Nanobody substitutions against an RCK N-terminal domain

The nanobody covers a stretch of exposed β-strands and the neighboring helices and loops on an RCK N-terminal domain-containing protein from a marine sediment metagenome. This surface mixes hydrophobic side chains with polar and charged ones. Every structure and binding outcome here is computed, not measured.

Target sequence: MKQFIVLGLGRFGSAVATTLIELGHEVMGVDNDEEIVDALKDKITQAVQADITEERVLTELGVKNFDAAIVSIATDLETSILVAMMLKEMGLKYIIAKAQNNFPQRWYNGIGLNRANQPKTRSYIS

Starting nanobody: QVQLVESGGGLVQAGGSLRLSCGASGTITSNTLLGWYRQASGKQRELVASILQRGMKNYADSVKGRFTISRDNAKNTVYLQMNSLKPEDTAVYYCKAVDFRRSGTYDYWGQGTQVTVSS

Structure prediction before any mutation:
């Protein structure tokens, strides 16, 4: 059993979070949208409404104590990179981020991100 | 508004145990993170442990395996069981509430309780 944090609970983030629960892991999911959080609160270990772009939110939630983080901010590549870099600076060793088709995969690999949540590789995690 | 009252601090010999309590009142929601911070003389405040309503916990590396955080949601009370205490655990321990809202993240602090661990 491992502990995962999923940052962004859109379609892909929610699917990853529920799959990790089915595999017997603990999962915290974080999204700024109250309705999304309410929909998942009984399906994962913990759902939290918060702004994941705020560094102090990540610090207060204790992200460095998780075995891995999944960053699923599919609509904003710059935000995904910012969040991934903050997580790396906080000491988290395993960071998985969704890559955009318009951005080279080697760029994500260069900052320590794994290829887990690209549109055409989404089934890799599940 | 959230109001926090700590209790349970004191003087203890190394290897001993203490249990801290923090009673929270006011607006506590499922999105309210409760926890303990500590500040040793001349140091910055640091996280010790935190807990969410559904029981997911976070610990500082320096206390893992020795400290246990727990929460009684009916009483809005959070506890810190501190075992195998070391002199470096000497600090003022503060209860903290973090309320994550759409409009921002808000902090509330207790007044602190002194824990002193003698060698």
């Amino acid at each position: 059993m491992k502990q995962f944090i999923v940052l962004g609970l859109g379609r892909f983030g929610s699917a990853v979070a529920t799959t990790l629960i089915e595999l017997g892991h603990e999962v915290m999911g974080v999204d700024n949208d109250e309705e999304i959080v309410d929909a998942l609160k009984d399906k994962i270990t913990q759902a939290v409404q918060a702004d994941i772009t705020e560094e102090r939110v990540l610090t207060e939630l204790g992200v460095k104590n998780f075995d891995a983080a999944i960053v699923s901010i599919a609509t904003d590549l710059e935000t995904s990179i910012l969040v991934a870099m903050m997580l790396k600076e906080m000491g988290l060793k395993y960071i998985i981020a969704k890559a955009q088709n318009n951005f080279p995969q080697r760029w994500y690999n260069g900052i320590g991100l794994n290829r887990a949540n690209q549109p055409k590789t989404r089934s890799y995690i599940s | 508004q959230v109001q926090l009252v700590e209790s349970g601090g004191g003087l203890v010999q190394a290897g001993g145990s203490l249990r801290l309590s923090c009673g929270a009142s006011g607006t506590i929601t499922s999105n309210t993170l409760l926890g303990w911070y500590r500040q040793a003389s001349g140091k910055q405040r640091e996280l010790v442990a935190s807990i969410l309503q559904r029981g997911m916990k976070n610990y500082a590396d320096s206390v893992k395996g020795r400290f246990t955080i727990s929460r009684d949601n009916a009483k809005n009370t959070v506890y810190l069981q501190m075992n195998s205490l070391k002199p470096e655990d000497t600090a003022v321990y503060y209860c903290k509430a973090v309320d994550f809202r759409r409009s921002g993240t808000y902090d509330y602090w207790g007044q602190g309780t002194q824990v002193t661990v003698s060698s």

Numbering runs sequentially along each chain, without an antibody scheme. Each variant is built on and compared with the reference, the best design so far, which is initially the starting nanobody.

Swap in N31I/Y59F and the binder is predicted to be weaker. Its CDR1 Asn31 hydrogen-bonds to the backbone of target Gln49, whereas isoleucine finds no stable contact. In CDR2, the backbone hydrogen bond from binder Tyr59 to target Asn65 also disappears. Either loss could matter.

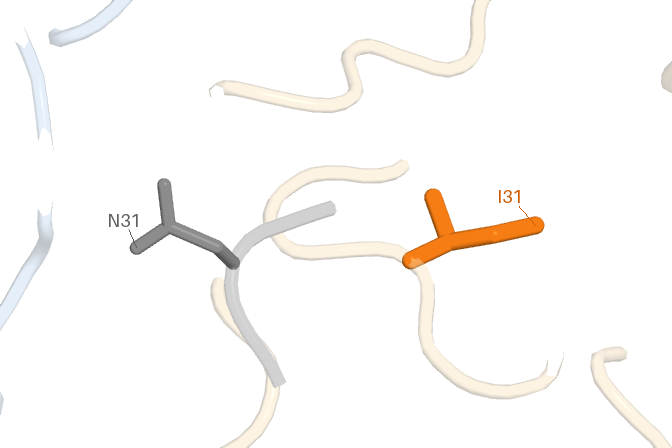
N31I with the old binder overlaid on the new pose, the old side chain gray and the new orange; target residues, blue in these close-ups, are too distant to appear. Throughout, dashed lines are the polar contacts of just the one model drawn; the text goes by what most predictions agree on, which may be fewer bonds.

The modelled interaction of M56L/K57R keeps about the strength of the reference, which stays in place. In CDR2, Met56 lies across target Glu26, Val27, Met28, Thr45, Gln46 and Phe66. Leucine retains only Met28 and Thr45, which apparently suffices. Neither lysine nor arginine at binder position 57 engages the target steadily.

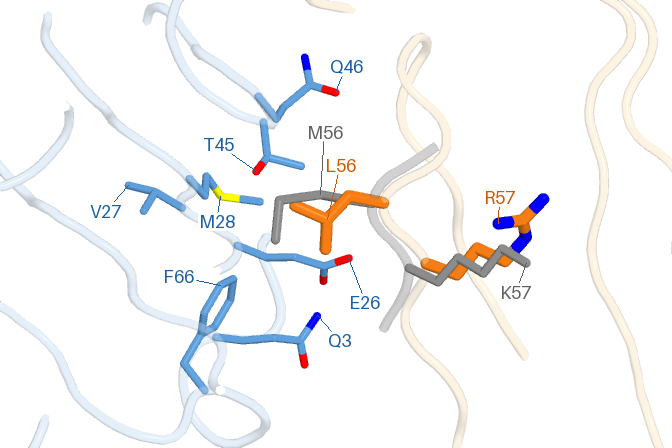
M56L/K57R with target Gln3, Glu26, Val27, Met28, Thr45, Gln46 and Phe66.

Against the target, L33N/M56Y is predicted to perform worse than the reference. CDR1 position 33 trades nonpolar contact with target Glu60 for a hydrogen bond to its backbone, while binder Tyr56 reaches only target Met28 and Phe66. Since leucine also sheds contacts at 56 without evident cost, the rigid ring or the polar Asn33 may be responsible.

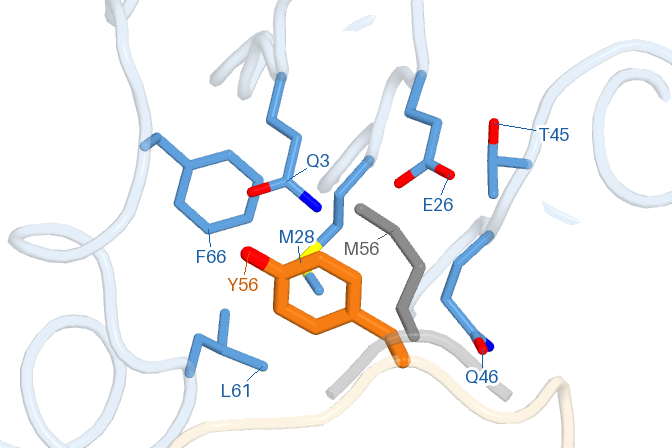
M56Y near target Met28, Thr45, Gln46 and Phe66.

In models of the complex, L33F/T105Y binds less favorably than the reference. Binder Phe33 leaves target Glu60 for Val48 and Leu61. In CDR3, Tyr105 meets target Val57 but gives up the threonine's hydrogen bond to Glu54 and contact with Arg56. Binder Val98 also loses target Glu60, suggesting that the larger rings disturb the fit against this helix.

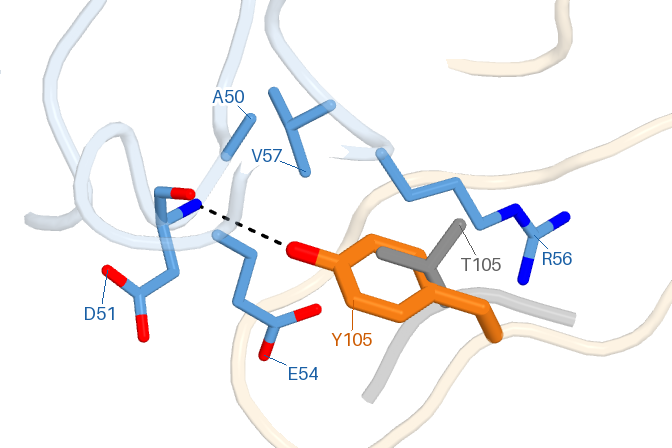
T105Y near target Glu54, Arg56 and Val57.

The predicted effect of F100D/D107T is strongly unfavorable, and the complex can no longer be modelled reliably. In the reference's CDR3, Phe100 rests against target Ala50, Val57, Glu60 and Leu61, and Asp107 forms a salt bridge with target Arg56. The variant would put a carboxylate on a largely hydrophobic patch beside a glutamate and remove that bridge, both plausibly costly.

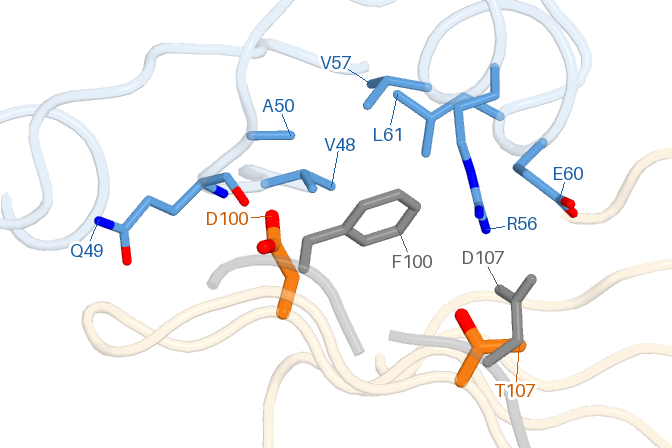
F100D/D107T overlaid on the reference pose, with target Ala50, Arg56, Val57, Glu60 and Leu61.

With S30W/V98I, the binder is expected to bind much like the reference, and neither substitution is kept. CDR1 Ser30 only grazes target Gln46, while tryptophan reaches target Val37. CDR3 Ile98 meets target Glu60 as valine does. The added bulk brings no evident benefit.

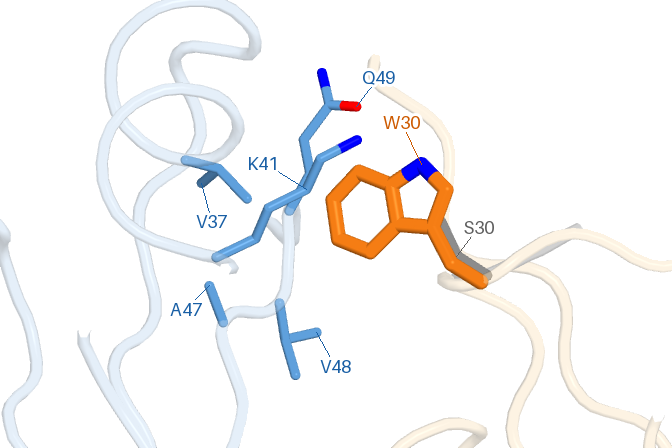
S30W near target Val37, Lys41 and Val48.

The computed interaction of N31A/R54W is far weaker than the reference's, with no trustworthy bound arrangement. CDR2 Arg54 normally forms a salt bridge with target Asp42 and a hydrogen bond to the backbone of target Lys41. Tryptophan cannot supply the charge, and binder Ala31 cannot reproduce the asparagine's side-chain hydrogen bond, so both may contribute.

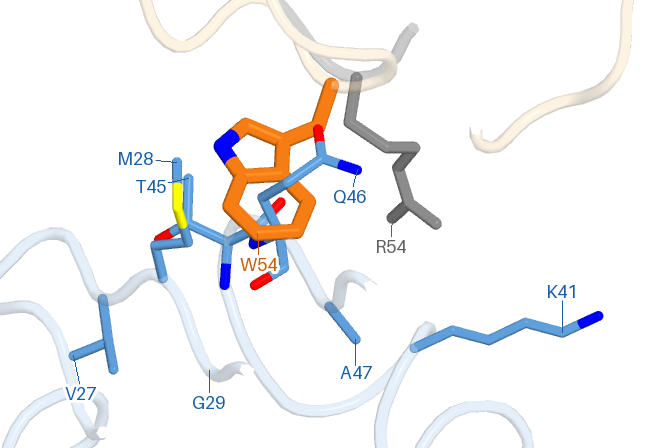
R54W overlaid on the reference pose, near target Lys41, Thr45 and Gln46.

N31T/R102N is predicted to perform worse than the reference. Binder Thr31 contacts target Val48 but misses the Gln49 backbone, and binder Val98 loses target Glu60. CDR3 position 102 is marginal to the interface with either side chain, making position 31 the likelier cause.

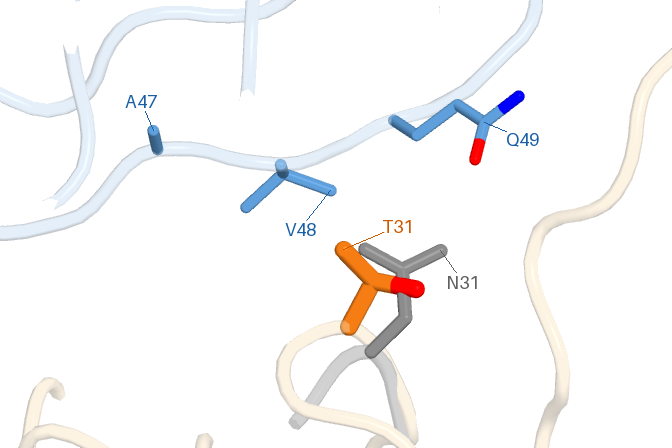
N31T with target Ala47, Val48 and Gln49.

In the modelled complex, N31R/Y59V binds less favorably than the reference. Binder Arg31 still lies against target Gln49 but lacks the hydrogen bond, and binder Val59 loses the backbone bond to target Asn65. Proximity to Gln49 may be no substitute for the short amide's geometry, although the two losses cannot be separated.

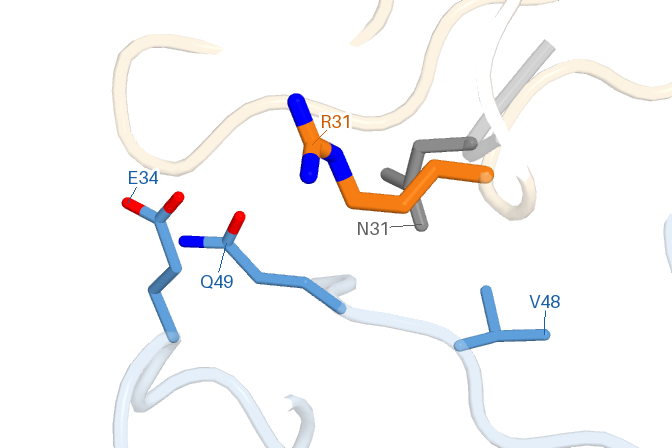
N31R with target Glu34, Val48 and Gln49.

The computed effect of R54D/K96Y is unfavorable. Binder Asp54 keeps its backbone hydrogen bond to target Gln46 but loses Lys41 and Asp42. In CDR3, Tyr96 replaces the lysine's salt bridge to target Glu60 with a hydrogen bond. A new bridge between binder Asp61 and target Lys64 apparently does not offset these losses.

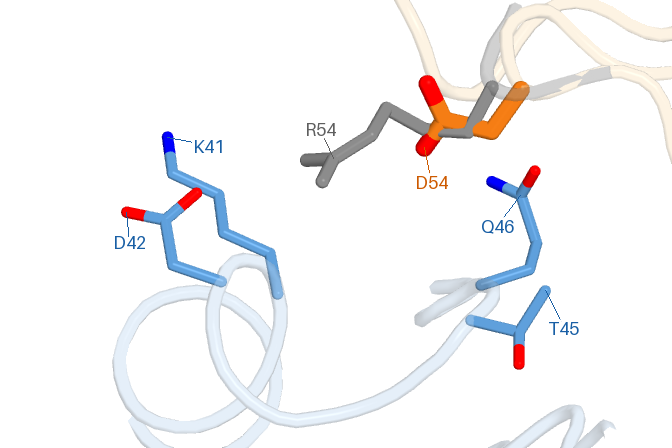
R54D with target Lys41, Asp42, Thr45 and Gln46.

Swap in L52W/Q53S and the binder is predicted to be stronger, so this variant becomes the reference. CDR2 Leu52 contacts target Met28 and Gln46; tryptophan keeps both and extends to Val48 and Leu61, while binder position 53 remains peripheral. Broader hydrophobic coverage is the likely gain, though no variant isolates it, and it comes despite a lost hydrogen bond between framework Tyr37 and target Glu60.

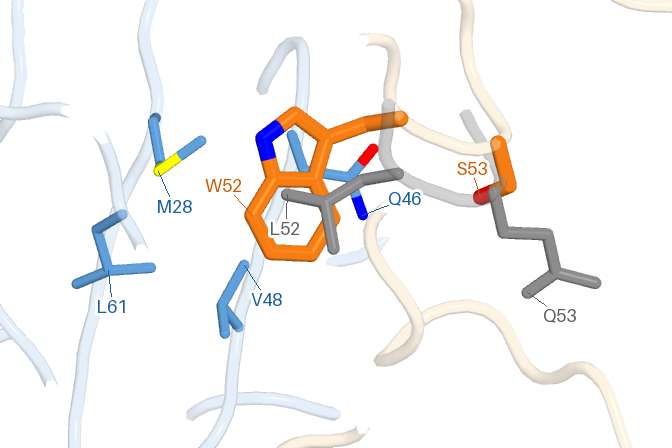
L52W/Q53S with target Met28, Gln46, Val48 and Leu61.

The modelled interaction of R102S/T105V gains strength over the reference, and both substitutions carry forward. Binder Arg102, which in the Trp52 design forms a salt bridge with target Glu34, becomes a serine without stable contacts. Binder Val105 preserves the threonine's backbone hydrogen bond and contact with target Arg56, and adds Val57 and Glu60. Replacing a hydroxyl with a methyl plausibly suits this helix face enough to outweigh the lost bridge.

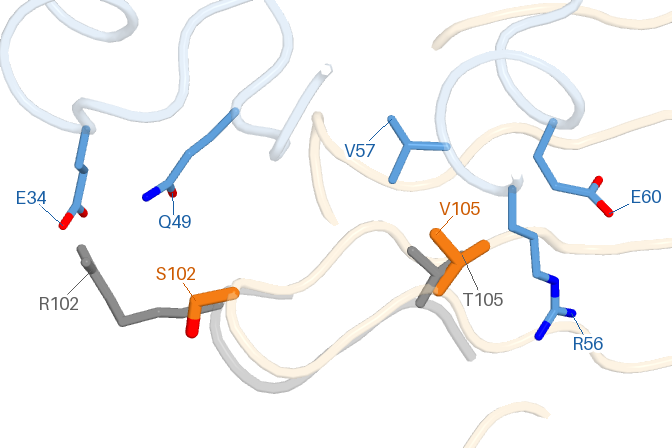
R102S/T105V with target Glu34, Arg56, Val57 and Glu60.

Against the target, R54K/M56L is predicted to perform on par with the reference and is not adopted. Binder Lys54 retains the bonds to target Lys41, Asp42 and Gln46, dropping one to the Thr45 backbone. Binder Leu56 loses target Gln3 and Val27 but covers the rest of the methionine's patch. Preserving charge and aliphatic character appears sufficient.

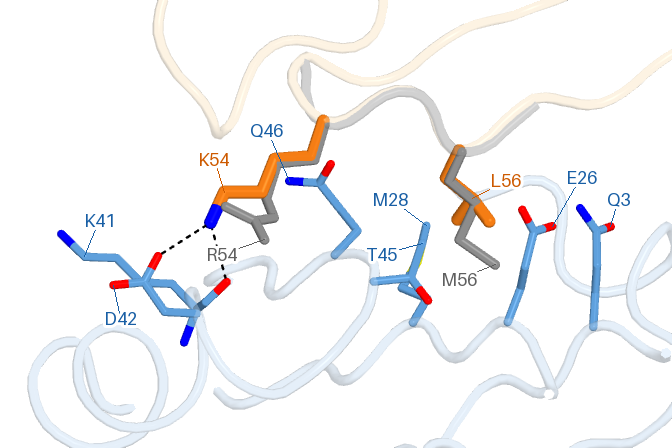
R54K/M56L near target Met28, Lys41, Asp42, Thr45 and Gln46.

In models of the complex, R54K/K57R binds about as favorably as the reference, which is retained. Binder Lys54 again keeps the salt bridge to target Asp42. Binder position 57 now hydrogen-bonds to target Gln3 through its own backbone, which either residue can do.

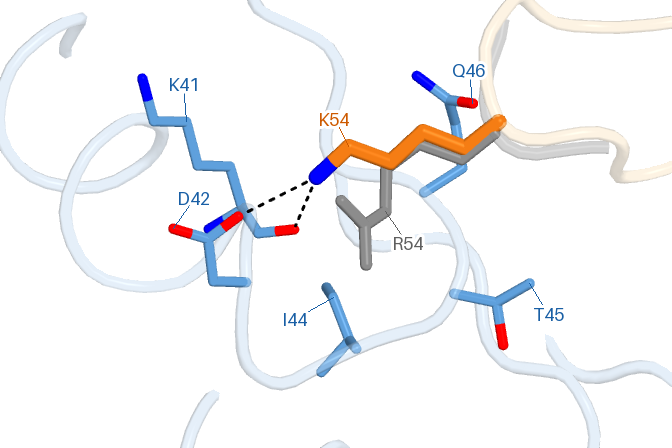
R54K with target Lys41, Asp42, Thr45 and Gln46.

The predicted effect of N31T/R54H is unfavorable. Binder Thr31 loses the hydrogen bond to target Gln49, and binder His54 only brushes target Thr45 and Gln46. Shorter than arginine and mostly uncharged, histidine is probably a poor partner for target Asp42. Binder Phe100 also loses target Val57.

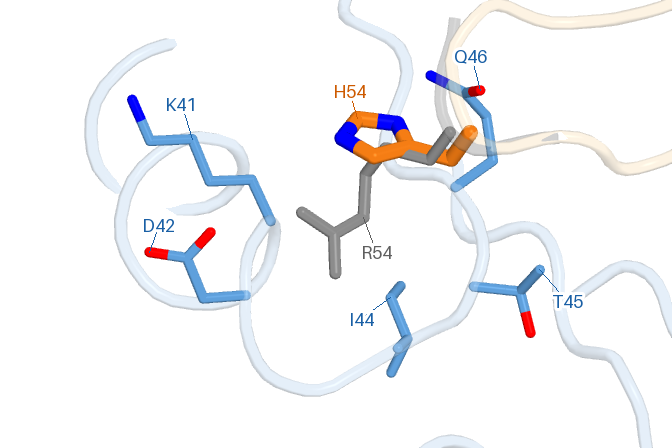
R54H with target Lys41, Asp42, Thr45 and Gln46.

The best design overall carries L52W/Q53S/R102S/T105V. Its interface is modelled with confidence, and its predicted binding is far better than that of the starting nanobody.

Final nanobody: QVQLVESGGGLVQAGGSLRLSCGASGTITSNTLLGWYRQASGKQRELVASIWSRGMKNYADSVKGRFTISRDNAKNTVYLQMNSLKPEDTAVYYCKAVDFRSSGVYDYWGQGTQVTVSS

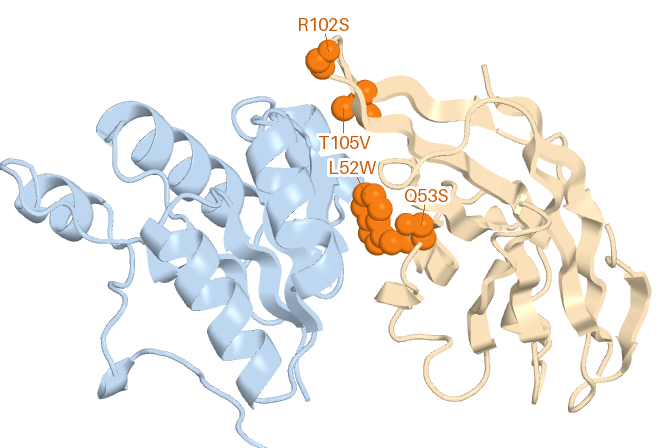
The final complex, with the target pale blue, the binder pale orange and side chains that differ from the start as orange spheres.

The predictions favor hydrophobic coverage held in place by polar anchors. On the binder, that means tryptophan at 52 over target Met28, Val48 and Leu61, phenylalanine at 100 against target Ala50, Val57 and Leu61, valine at 105 along the helix, and methionine or leucine at 56. The favored anchors are binder Asn31 for the target's Gln49 backbone, arginine or lysine at 54 for target Asp42, and binder Lys96 and Asp107 for target Glu60 and Arg56.

The same models argue against replacing binder Asn31 or Leu33, removing the positive charge at 54, placing an acid at 100, or putting tyrosine at 56 or 105. Every variant carries paired substitutions, so these single-position preferences remain inferences.